# Side-chain swaps in a minibinder against a Wolbachia repeat protein

This site on the WD_0033/WD_0034 family tandem repeat-containing protein from Wolbachia presents mixed chemistry. Its helices offer leucines and isoleucines among polar amides, while its strands add tyrosine rings. A binder has to cover the nonpolar surface without stranding the groups that need hydrogen bonds.

Target sequence: MLNDNNLTQAQRNLHFKLKKVISNGGGISNILKVASENDLLKVLTIGYTTRFPRGGERTLTLLSLAIFKCNDECVNSILIHSQNNGTLQEIINTENIINYQDGLMYTLTSLGFAINHNKPRYINDILTKAQDSGILQDILAARNIVQYFNTSILWSML

Starting binder, 65 residues with two helices: MSEREREFEERKREFEKAAERLERALREVRESSSEDLLKLALELAEVMRDFFRAAKALFGLLEED

A model of the two together, with the target as the first chain:
Amino acid sequence: MLNDNNLTQAQRNLHFKLKKVISNGGGISNILKVASENDLLKVLTIGYTTRFPRGGERTLTLLSLAIFKCNDECVNSILIHSQNNGTLQEIINTENIINYQDGLMYTLTSLGFAINHNKPRYINDILTKAQDSGILQDILAARNIVQYFNTSILWSML
Amino acid sequence: MSEREREFEERKREFEKAAERLERALREVRESSSEDLLKLALELAEVMRDFFRAAKALFGLLEED
Repeated sequence: MLNDNNLTQAQRNLHFKLKKVISNGGGISNILKVASENDLLKVLTIGYTTRFPRGGERTLTLLSLAIFKCNDECVNSILIHSQNNGTLQEIINTENIINYQDGLMYTLTSLGFAINHNKPRYINDILTKAQDSGILQDILAARNIVQYFNTSILWSML
Repeated sequence: MSEREREFEERKREFEKAAERLERALREVRESSSEDLLKLALELAEVMRDFFRAAKALFGLLEED
């Protein structure tokens, strides 16, 4: 379920097409080349909510979905495309939400998501692309949130 | 103290240690004049991963991905 009610039908169709290909282990570079840049930025900065089998929910960007699925081609394609268009900070820093049942909730950037799911290659790829793009400080300054019961811990790497 | 209570207190201690390690690591990065921010970020990521894992362990959620 998409988290934004202001999407055009074209943007909704683009998101579902990308999500399906990423989930099936396919490549998306041809889709990225032909899609409207305005539509891509919108679609890459929204989340899609799915449920855990045992309860709880997660709301993931397409980048985090690619990380979750270990789809190397798509992770690389999204990072390169975003770097080339100057949108890397916005896409990486879009929040991902993992709402575990029983009161634990994480709100993470895509970097935080890669860390949480123990993806060291993707952690390195994100940090390296951020450094090459001159936005490493902005990526590290973005906040991640751990909430449990009545407690919230907000932190950034910087 | 029952077996269940002992296990919870051990998980709570591990969570508190991971939180303290994370706080120290964040302070060191913020106080550092190091020019290799990438290297510091990679090291900090390992401490953050341990913190996330410890929080999940406290709630019995380690196998939920």

All structures and outcomes here are computed, so statements about binding describe predicted interface quality and have not been checked by experiment. Each design is made from the best one so far, called the template, and its swaps carry forward only if it improves on that template.

## Design 1: V29F

Val29, on the binder's first helix, only grazes the target's Met157 and Leu158. With V29F included, the binder is predicted to track the template closely. The ring rests against both residues and reaches target Leu140, but the added nonpolar contact brings no clear benefit.

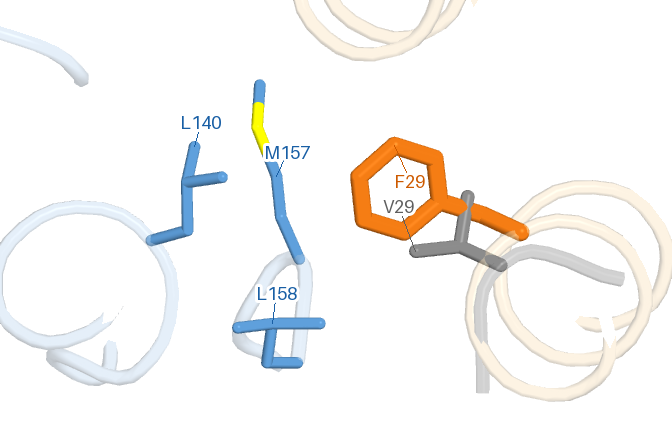
V29F beside target Leu140, Met157 and Leu158, with the old side chain in gray, the new one in orange and target residues in blue. Dashes in these pictures mark polar contacts in a single prediction; only those that persist from model to model count as bonds in the text.

## Design 2: A41I

Ala41, on the binder's second helix, sits against target Leu127 and Leu140. If A41I is tested, it is expected to come out level with the template. Isoleucine adds target Met157, while binder Leu37 loses target Leu136 and Leu140. The gain and the loss may cancel.

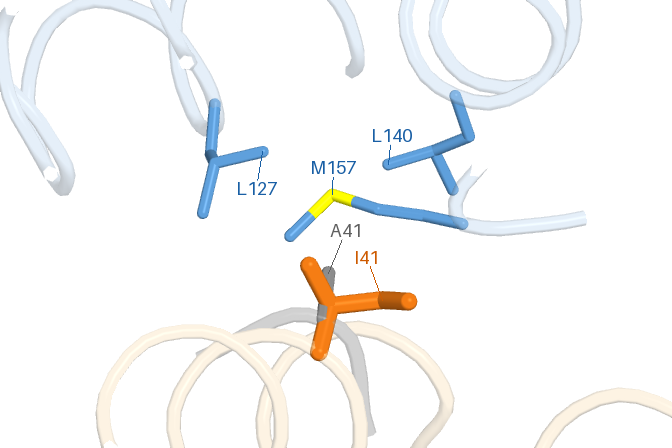
A41I with target Leu127, Leu140 and Met157.

## Design 3: D36P and K56F

On the binder's second helix, Asp36 has no lasting target contact, while Lys56 lies against target Tyr100 and Tyr106 and hydrogen-bonds to Asn116. The prediction for this pair: probably a far worse binder than the template.

Pro36 also stays clear of the target. Phe56 keeps Tyr100 and makes a backbone hydrogen bond with Tyr106, but the Asn116 bond is gone. Either that loss or proline's constraint on the helix could be responsible.

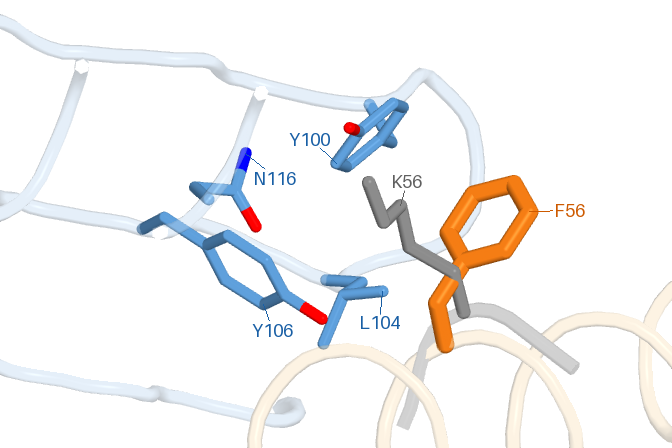
K56F with target Tyr100, Tyr106 and Asn116.

## Design 4: E64W

Glu64, in the binder's tail, touches target Tyr100. Compared with the template, the binder carrying E64W shows essentially no change in predicted affinity. The indole spreads over the target's Phe52, Arg54, Gly55 and Tyr100, and binder Asp65 gains a hydrogen bond to that tyrosine. Holding a flexible tail still may cost as much as these contacts return.

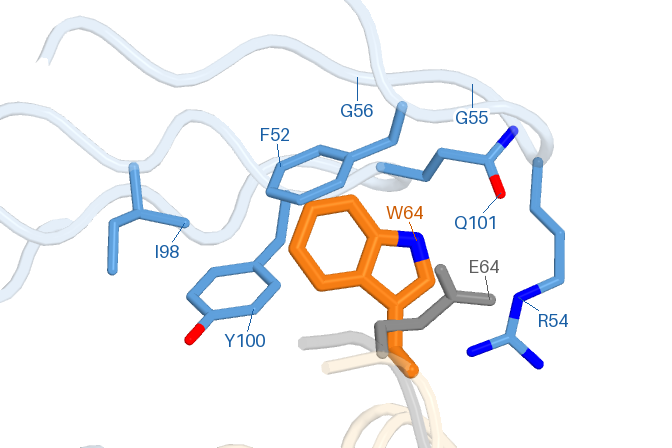
E64W with target Phe52, Arg54, Gly55 and Tyr100.

## Design 5: L44I

Leu44, on the binder's second helix, meets target Met157. With L44I in place, modelled binding stays close to the template's. Isoleucine keeps the same partner, suggesting that this contact tolerates a change in branching when size and nonpolar character are preserved.

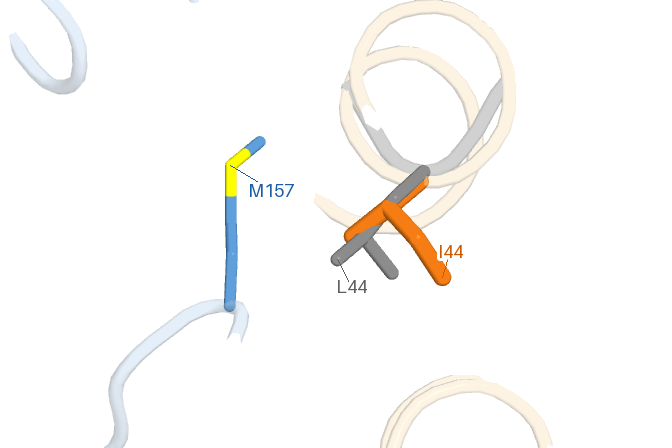
L44I next to target Met157.

## Design 6: F51W and K56S

Phe51, on the binder's second helix, covers target Val146, and binder Lys56 engages target Tyr100, Tyr106 and Asn116. If this pair is tested, it is expected to fall far behind the template.

Trp51 adds target Ile153 and Trp155. Ser56 hydrogen-bonds to Tyr106 but no longer reaches Tyr100 or Asn116, and binder Phe52 loses its backbone hydrogen bond with Tyr106. Serine may be too short, although the larger ring could share the blame.

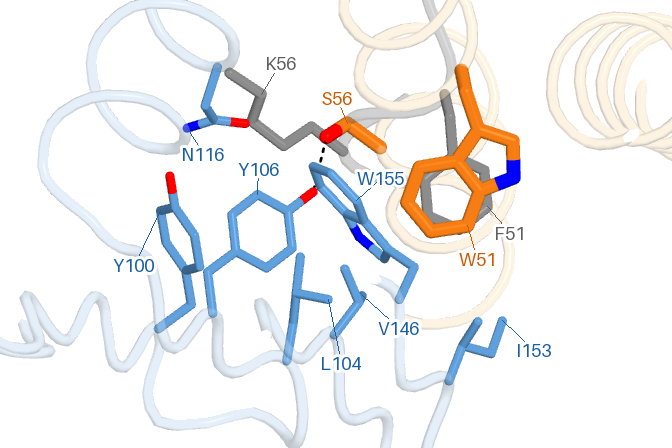
F51W and K56S with target Tyr106, Asn116, Val146, Ile153 and Trp155.

## Design 7: R30M and L37Y

Arg30, on the binder's first helix, hydrogen-bonds to the target backbone at Ser156 and Leu158. Leu37, on its second, nestles against target Leu136 and Leu140. The computed verdict on these swaps: probably a worse binder.

Met30 touches Leu158 without making either hydrogen bond, and Tyr37 only skims target Leu136 and Gln137. Both positions give up contacts, so either could explain the decline.

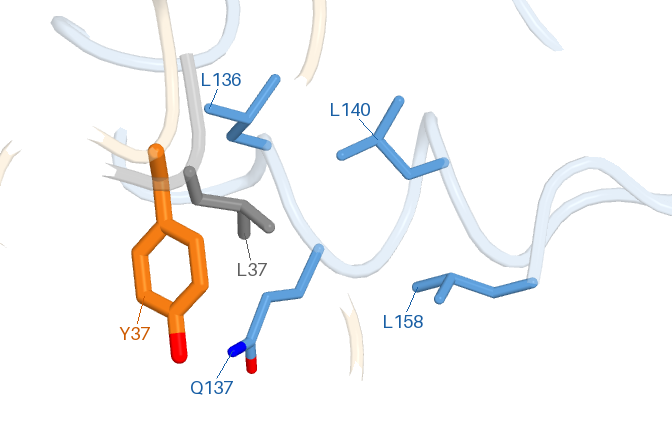
L37Y with target Leu136, Gln137, Leu140 and Leu158.

## Design 8: A45Q and L61Y

Along the binder's second helix, Ala45 faces target Ile115 and Leu61 rests on target Tyr100 and Leu104. Relative to the template, this design shows a large loss of predicted affinity.

Gln45 keeps Ile115 and reaches target Ile123, while Tyr61 leaves its old partners and merely brushes target Asp102. Placing an amide against nonpolar side chains is one plausible cost, and the lost leucine packing is another.

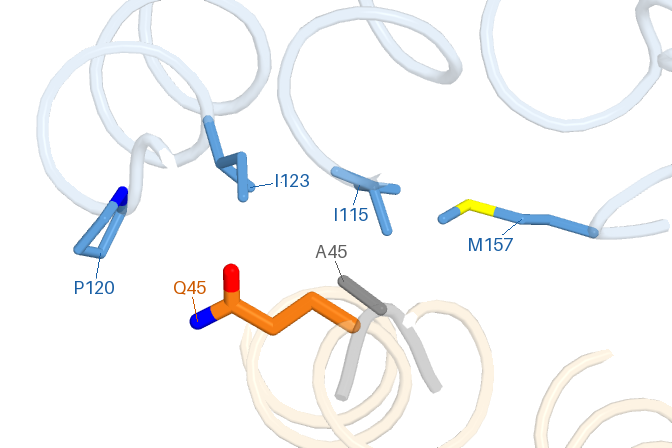
A45Q with target Ile115, Pro120 and Ile123.

## Design 9: A41W

The methyl group of binder Ala41 contacts target Leu127 and Leu140. As long as A41W is included, the binder is predicted to underperform the template by a wide margin. No reliable bound arrangement emerges, so new contacts cannot be assigned. Since isoleucine is tolerated here, tryptophan probably exceeds the available room.

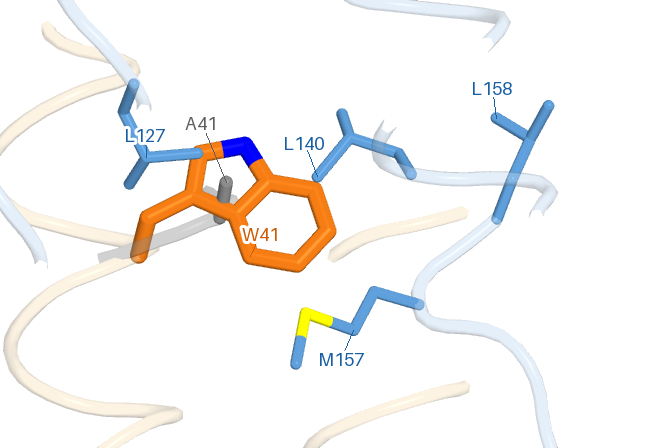
A41W with target Leu127, Leu140, Met157 and Leu158.

## Design 10: L37F

Binder Leu37 lies against target Leu136 and Leu140. If L37F is tested, it is expected to finish about even with the template. Phenylalanine keeps Leu136 and trades Leu140 for target Gln137 and Leu158, apparently a fair exchange. An aromatic ring as such is therefore unlikely to explain design 7.

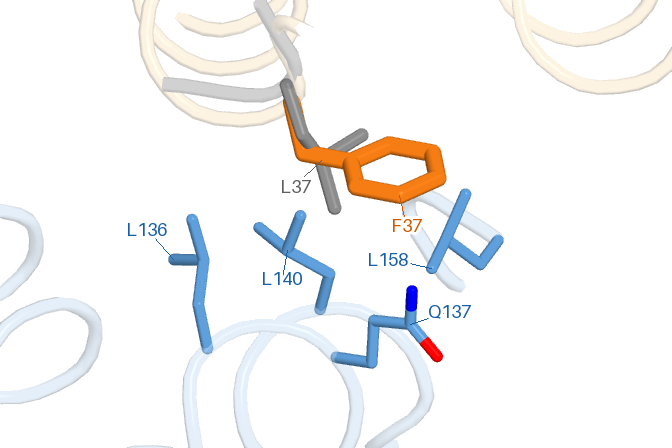
L37F with target Leu136, Gln137, Leu140 and Leu158.

## Design 11: K56E and F59H

Binder Lys56 contacts target Tyr100, Tyr106 and Asn116. One helical turn along, binder Phe59 meets target Leu104, Tyr148 and Phe149. The prediction for the two swaps: probably a worse binder.

Glu56 hydrogen-bonds to both Tyr106 and Asn116, so a bond to Asn116 is not enough to protect this design. His59 keeps Leu104 but leaves Tyr148 and Phe149 for target Tyr100 and Asp102. The charge reversal, the more polar ring or both may be at fault.

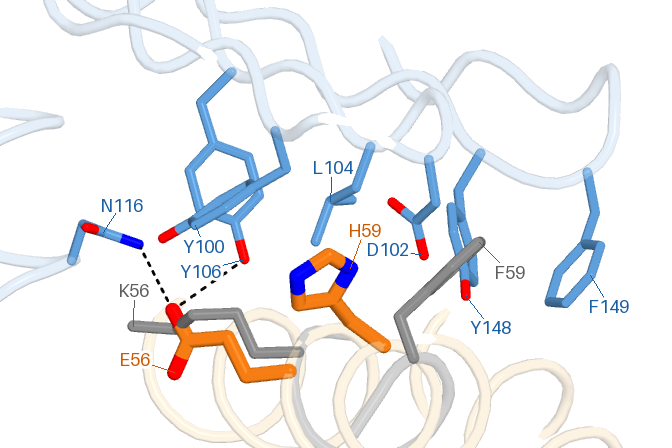
K56E and F59H with target Tyr100, Asp102, Leu104, Tyr106, Asn116 and Tyr148.

## Design 12: L38W

Leu38, early in the binder's second helix, touches target Leu127 and Gln131. In comparison to the template, which is still the starting sequence, the binder carrying L38W shows a gain in predicted affinity. It becomes the new template.

Trp38 keeps both partners and adds target Thr128. The binder also shifts, so that its Val29 meets target Leu140 and forms a backbone hydrogen bond with Gln137, while its Phe15 moves from target Tyr148 to Trp155. A broad indole plausibly suits this partly polar helix face, though some of the benefit may come from the repositioning.

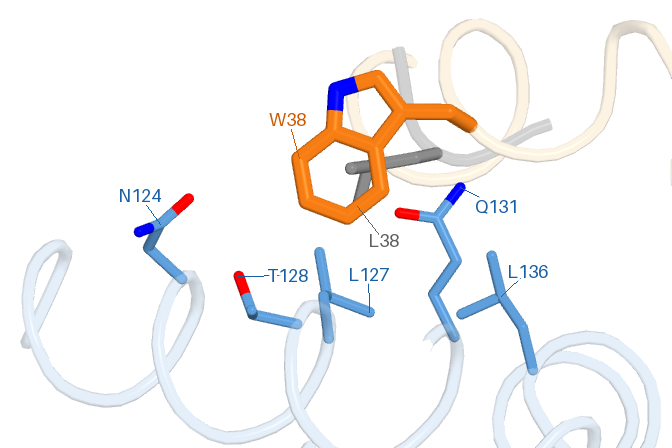
L38W with target Leu127, Thr128 and Gln131.

## Design 13: K56L and F59W

In the new template, binder Lys56 lies along target Tyr106 and bonds to Asn116, while binder Phe59 contacts target Leu104 and Tyr148. With K56L and F59W included, the binder is predicted to underperform the template.

Leu56 touches target Tyr100 and makes a backbone hydrogen bond with Tyr106, but its side chain cannot bond to Asn116. Trp59 retains its partners and adds target Ile153. The contacts point toward losing lysine as the cost, though the swaps are not separated.

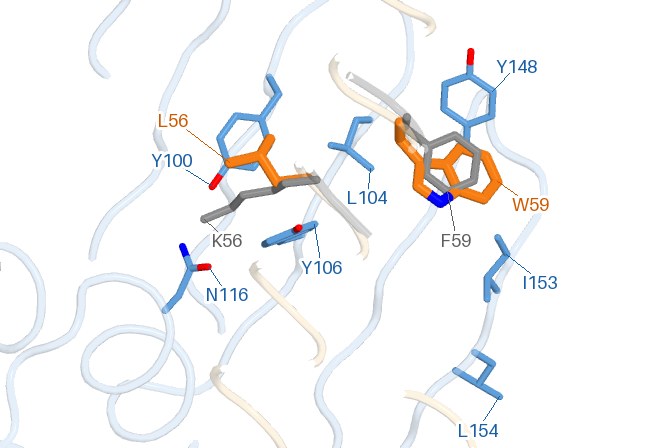
K56L and F59W with target Tyr100, Leu104, Tyr106, Asn116, Tyr148 and Ile153.

## Design 14: L26F

Leu26, on the binder's first helix, leans on target Met157 and Leu158. If L26F is tested, it is expected to come out level with the template. The ring keeps only Met157, which suggests that exact packing against the end of the target chain matters little here.

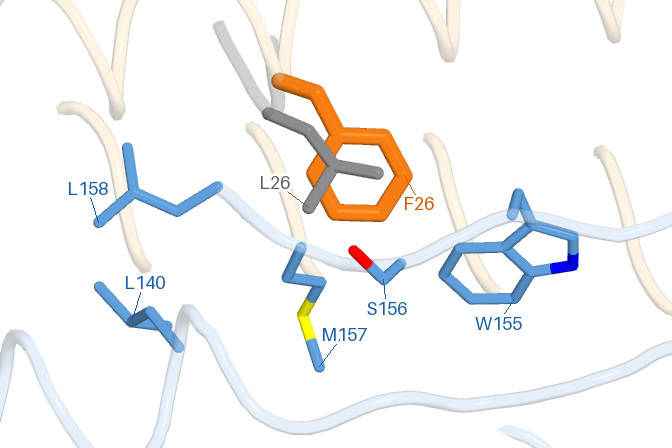
L26F with target Trp155, Met157 and Leu158.

## Design 15: V29F and F59Y

Binder Val29 now touches target Leu140 and shares a backbone hydrogen bond with Gln137. Binder Phe59 sits against target Leu104 and Tyr148. The computed verdict on this pair: probably a far worse binder.

The complex has no dependable predicted geometry, so contacts cannot explain the result. V29F is neutral on the starting sequence, but the shifted binder may leave less room for it. The new hydroxyl at position 59 could also be responsible.

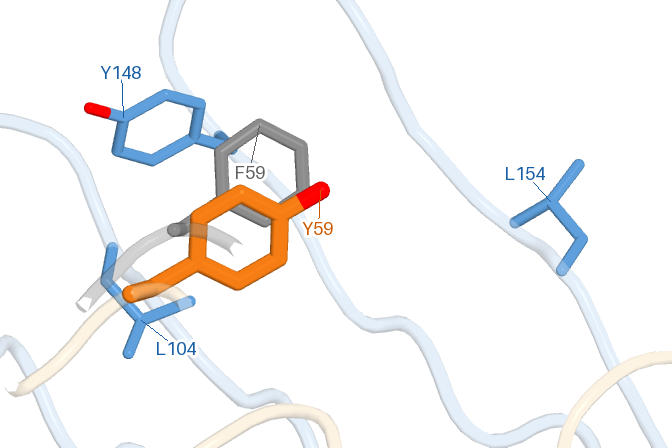
F59Y with target Leu104, Tyr148 and Leu154.

## Design 16: L37A and L44Q

Binder Leu37 covers target Leu136, Gln137 and Leu140, and binder Leu44 also meets Leu140. Against the template, the binder carrying both swaps shows a large drop in predicted affinity.

Ala37 hardly reaches Leu136 and Leu140, and Gln44 contacts target Met157 instead. The binder moves, and its Val29 loses the bond with Gln137. Shrinking one leucine and making the other polar probably uncovers the nonpolar patch around Leu140.

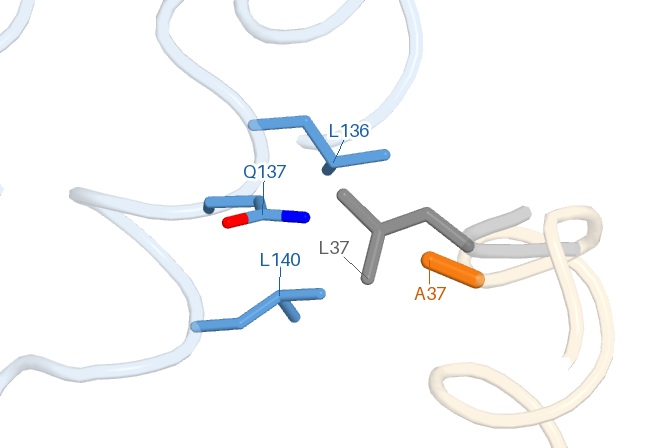
L37A with target Leu136, Gln137 and Leu140.

## Design 17: R49T

Arg49, midway along the binder's second helix, makes only glancing contact with target Ile115 and Asn118. As long as R49T is included, predicted binding falls short of the template's. Thr49 just brushes Ile115, and the contacts do not explain the decline. Threonine's weaker preference for helices or the lost positive charge may matter.

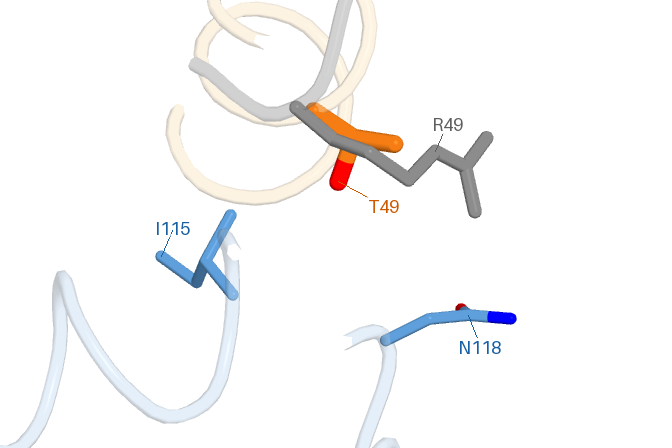
R49T with target Ile115 and Asn118.

## Design 18: R30E and E63D

Binder Arg30 now rests on target Leu158, while Glu63, ending the binder's second helix, has no consistent partner. If these swaps are tested, the design is expected to roughly match the template.

Glu30 lightly touches target Gln137, Asp63 remains free, and the binder's tail picks up contacts with target Tyr100. Neither original side chain seems essential, although opposing effects could be hidden in the pair.

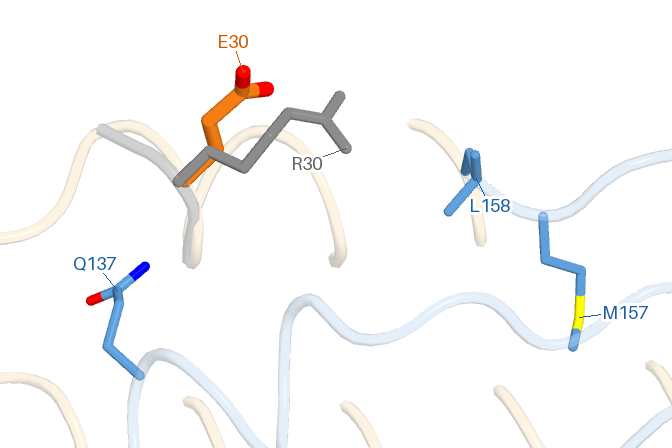
R30E with target Gln137, Met157 and Leu158.

## Design 19: F15Y and M48Y

Phe15, on the binder's first helix, contacts target Trp155, and Met48, on its second, contacts target Ile115. The prediction for this pair: probably a better binder. Both swaps carry forward.

Tyr48 keeps Ile115 and both touches and hydrogen-bonds to target Asn144. Tyr15 has no stable target contact, but binder Arg4 now reaches target Met157, and binder Phe8 reaches Leu154 and Leu158. Tyrosine at 48 plausibly fits a boundary between nonpolar and polar surface, offering its ring to one and its hydroxyl to the other. Neither swap is tested alone, so the credit stays with the pair.

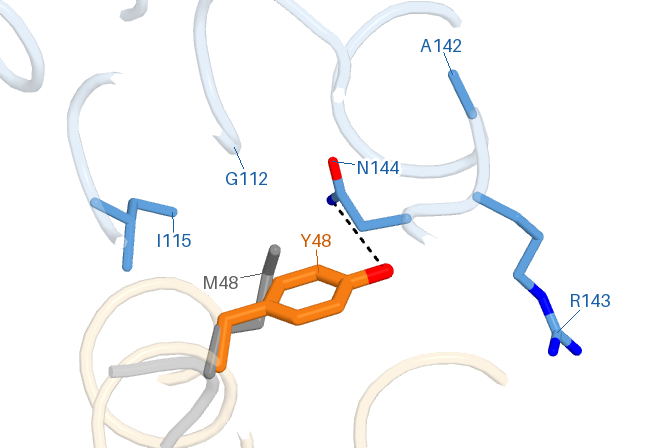
M48Y with target Gly112, Ile115 and Asn144.

## The resulting binder

The best design overall is design 19, which carries F15Y, L38W and M48Y. It is predicted to bind better than the starting sequence, and its interface is modelled with confidence.

Final sequence: MSEREREFEERKREYEKAAERLERALREVRESSSEDLWKLALELAEVYRDFFRAAKALFGLLEED

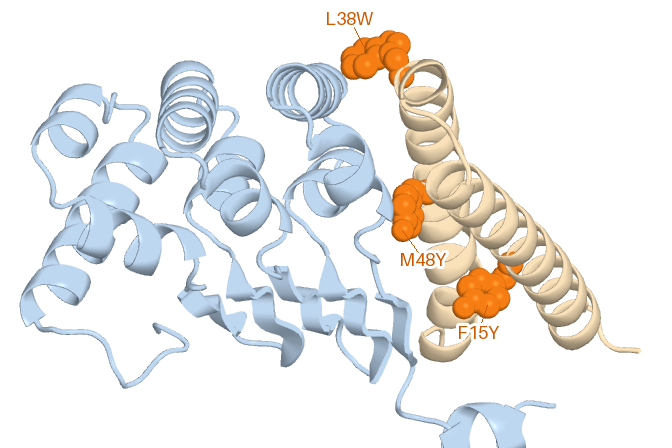
The whole final complex, with the target in pale blue, the binder in pale orange and the side chains changed from the start as orange spheres.

## What this target wants from a binder

The predictions favor an interface carried mainly by the binder's second helix. At one end, Trp38 covers target Leu127, Thr128 and Gln131, and it is the only improvement traced to a single swap. Nonpolar binder residues at 29, 37, 41 and 44 surround target Leu140. Moderate nonpolar changes there are neutral on the starting sequence, whereas tryptophan at 41 is strongly disfavored, as is the later pairing of alanine at 37 with glutamine at 44.

In the middle, the favored binder keeps a small Ala45 against target Ile115 and places Tyr48, introduced alongside Tyr15, between target Ile115 and Asn144. Its Phe51 covers target Val146. Its Phe52, never varied, sits among target Tyr106, Leu108, Ile115 and Val146.

Toward the far end, the predictions favor keeping binder Lys56, whose long chain lies on target Tyr106 while it hydrogen-bonds to Asn116, and binder Phe59 against target Leu104 and Tyr148. Every design that replaces either does worse, though always with a second swap present. The predictions also argue against R49T and the A45Q and L61Y pair, and they give no reward for extra bulk at binder positions 26 or 64.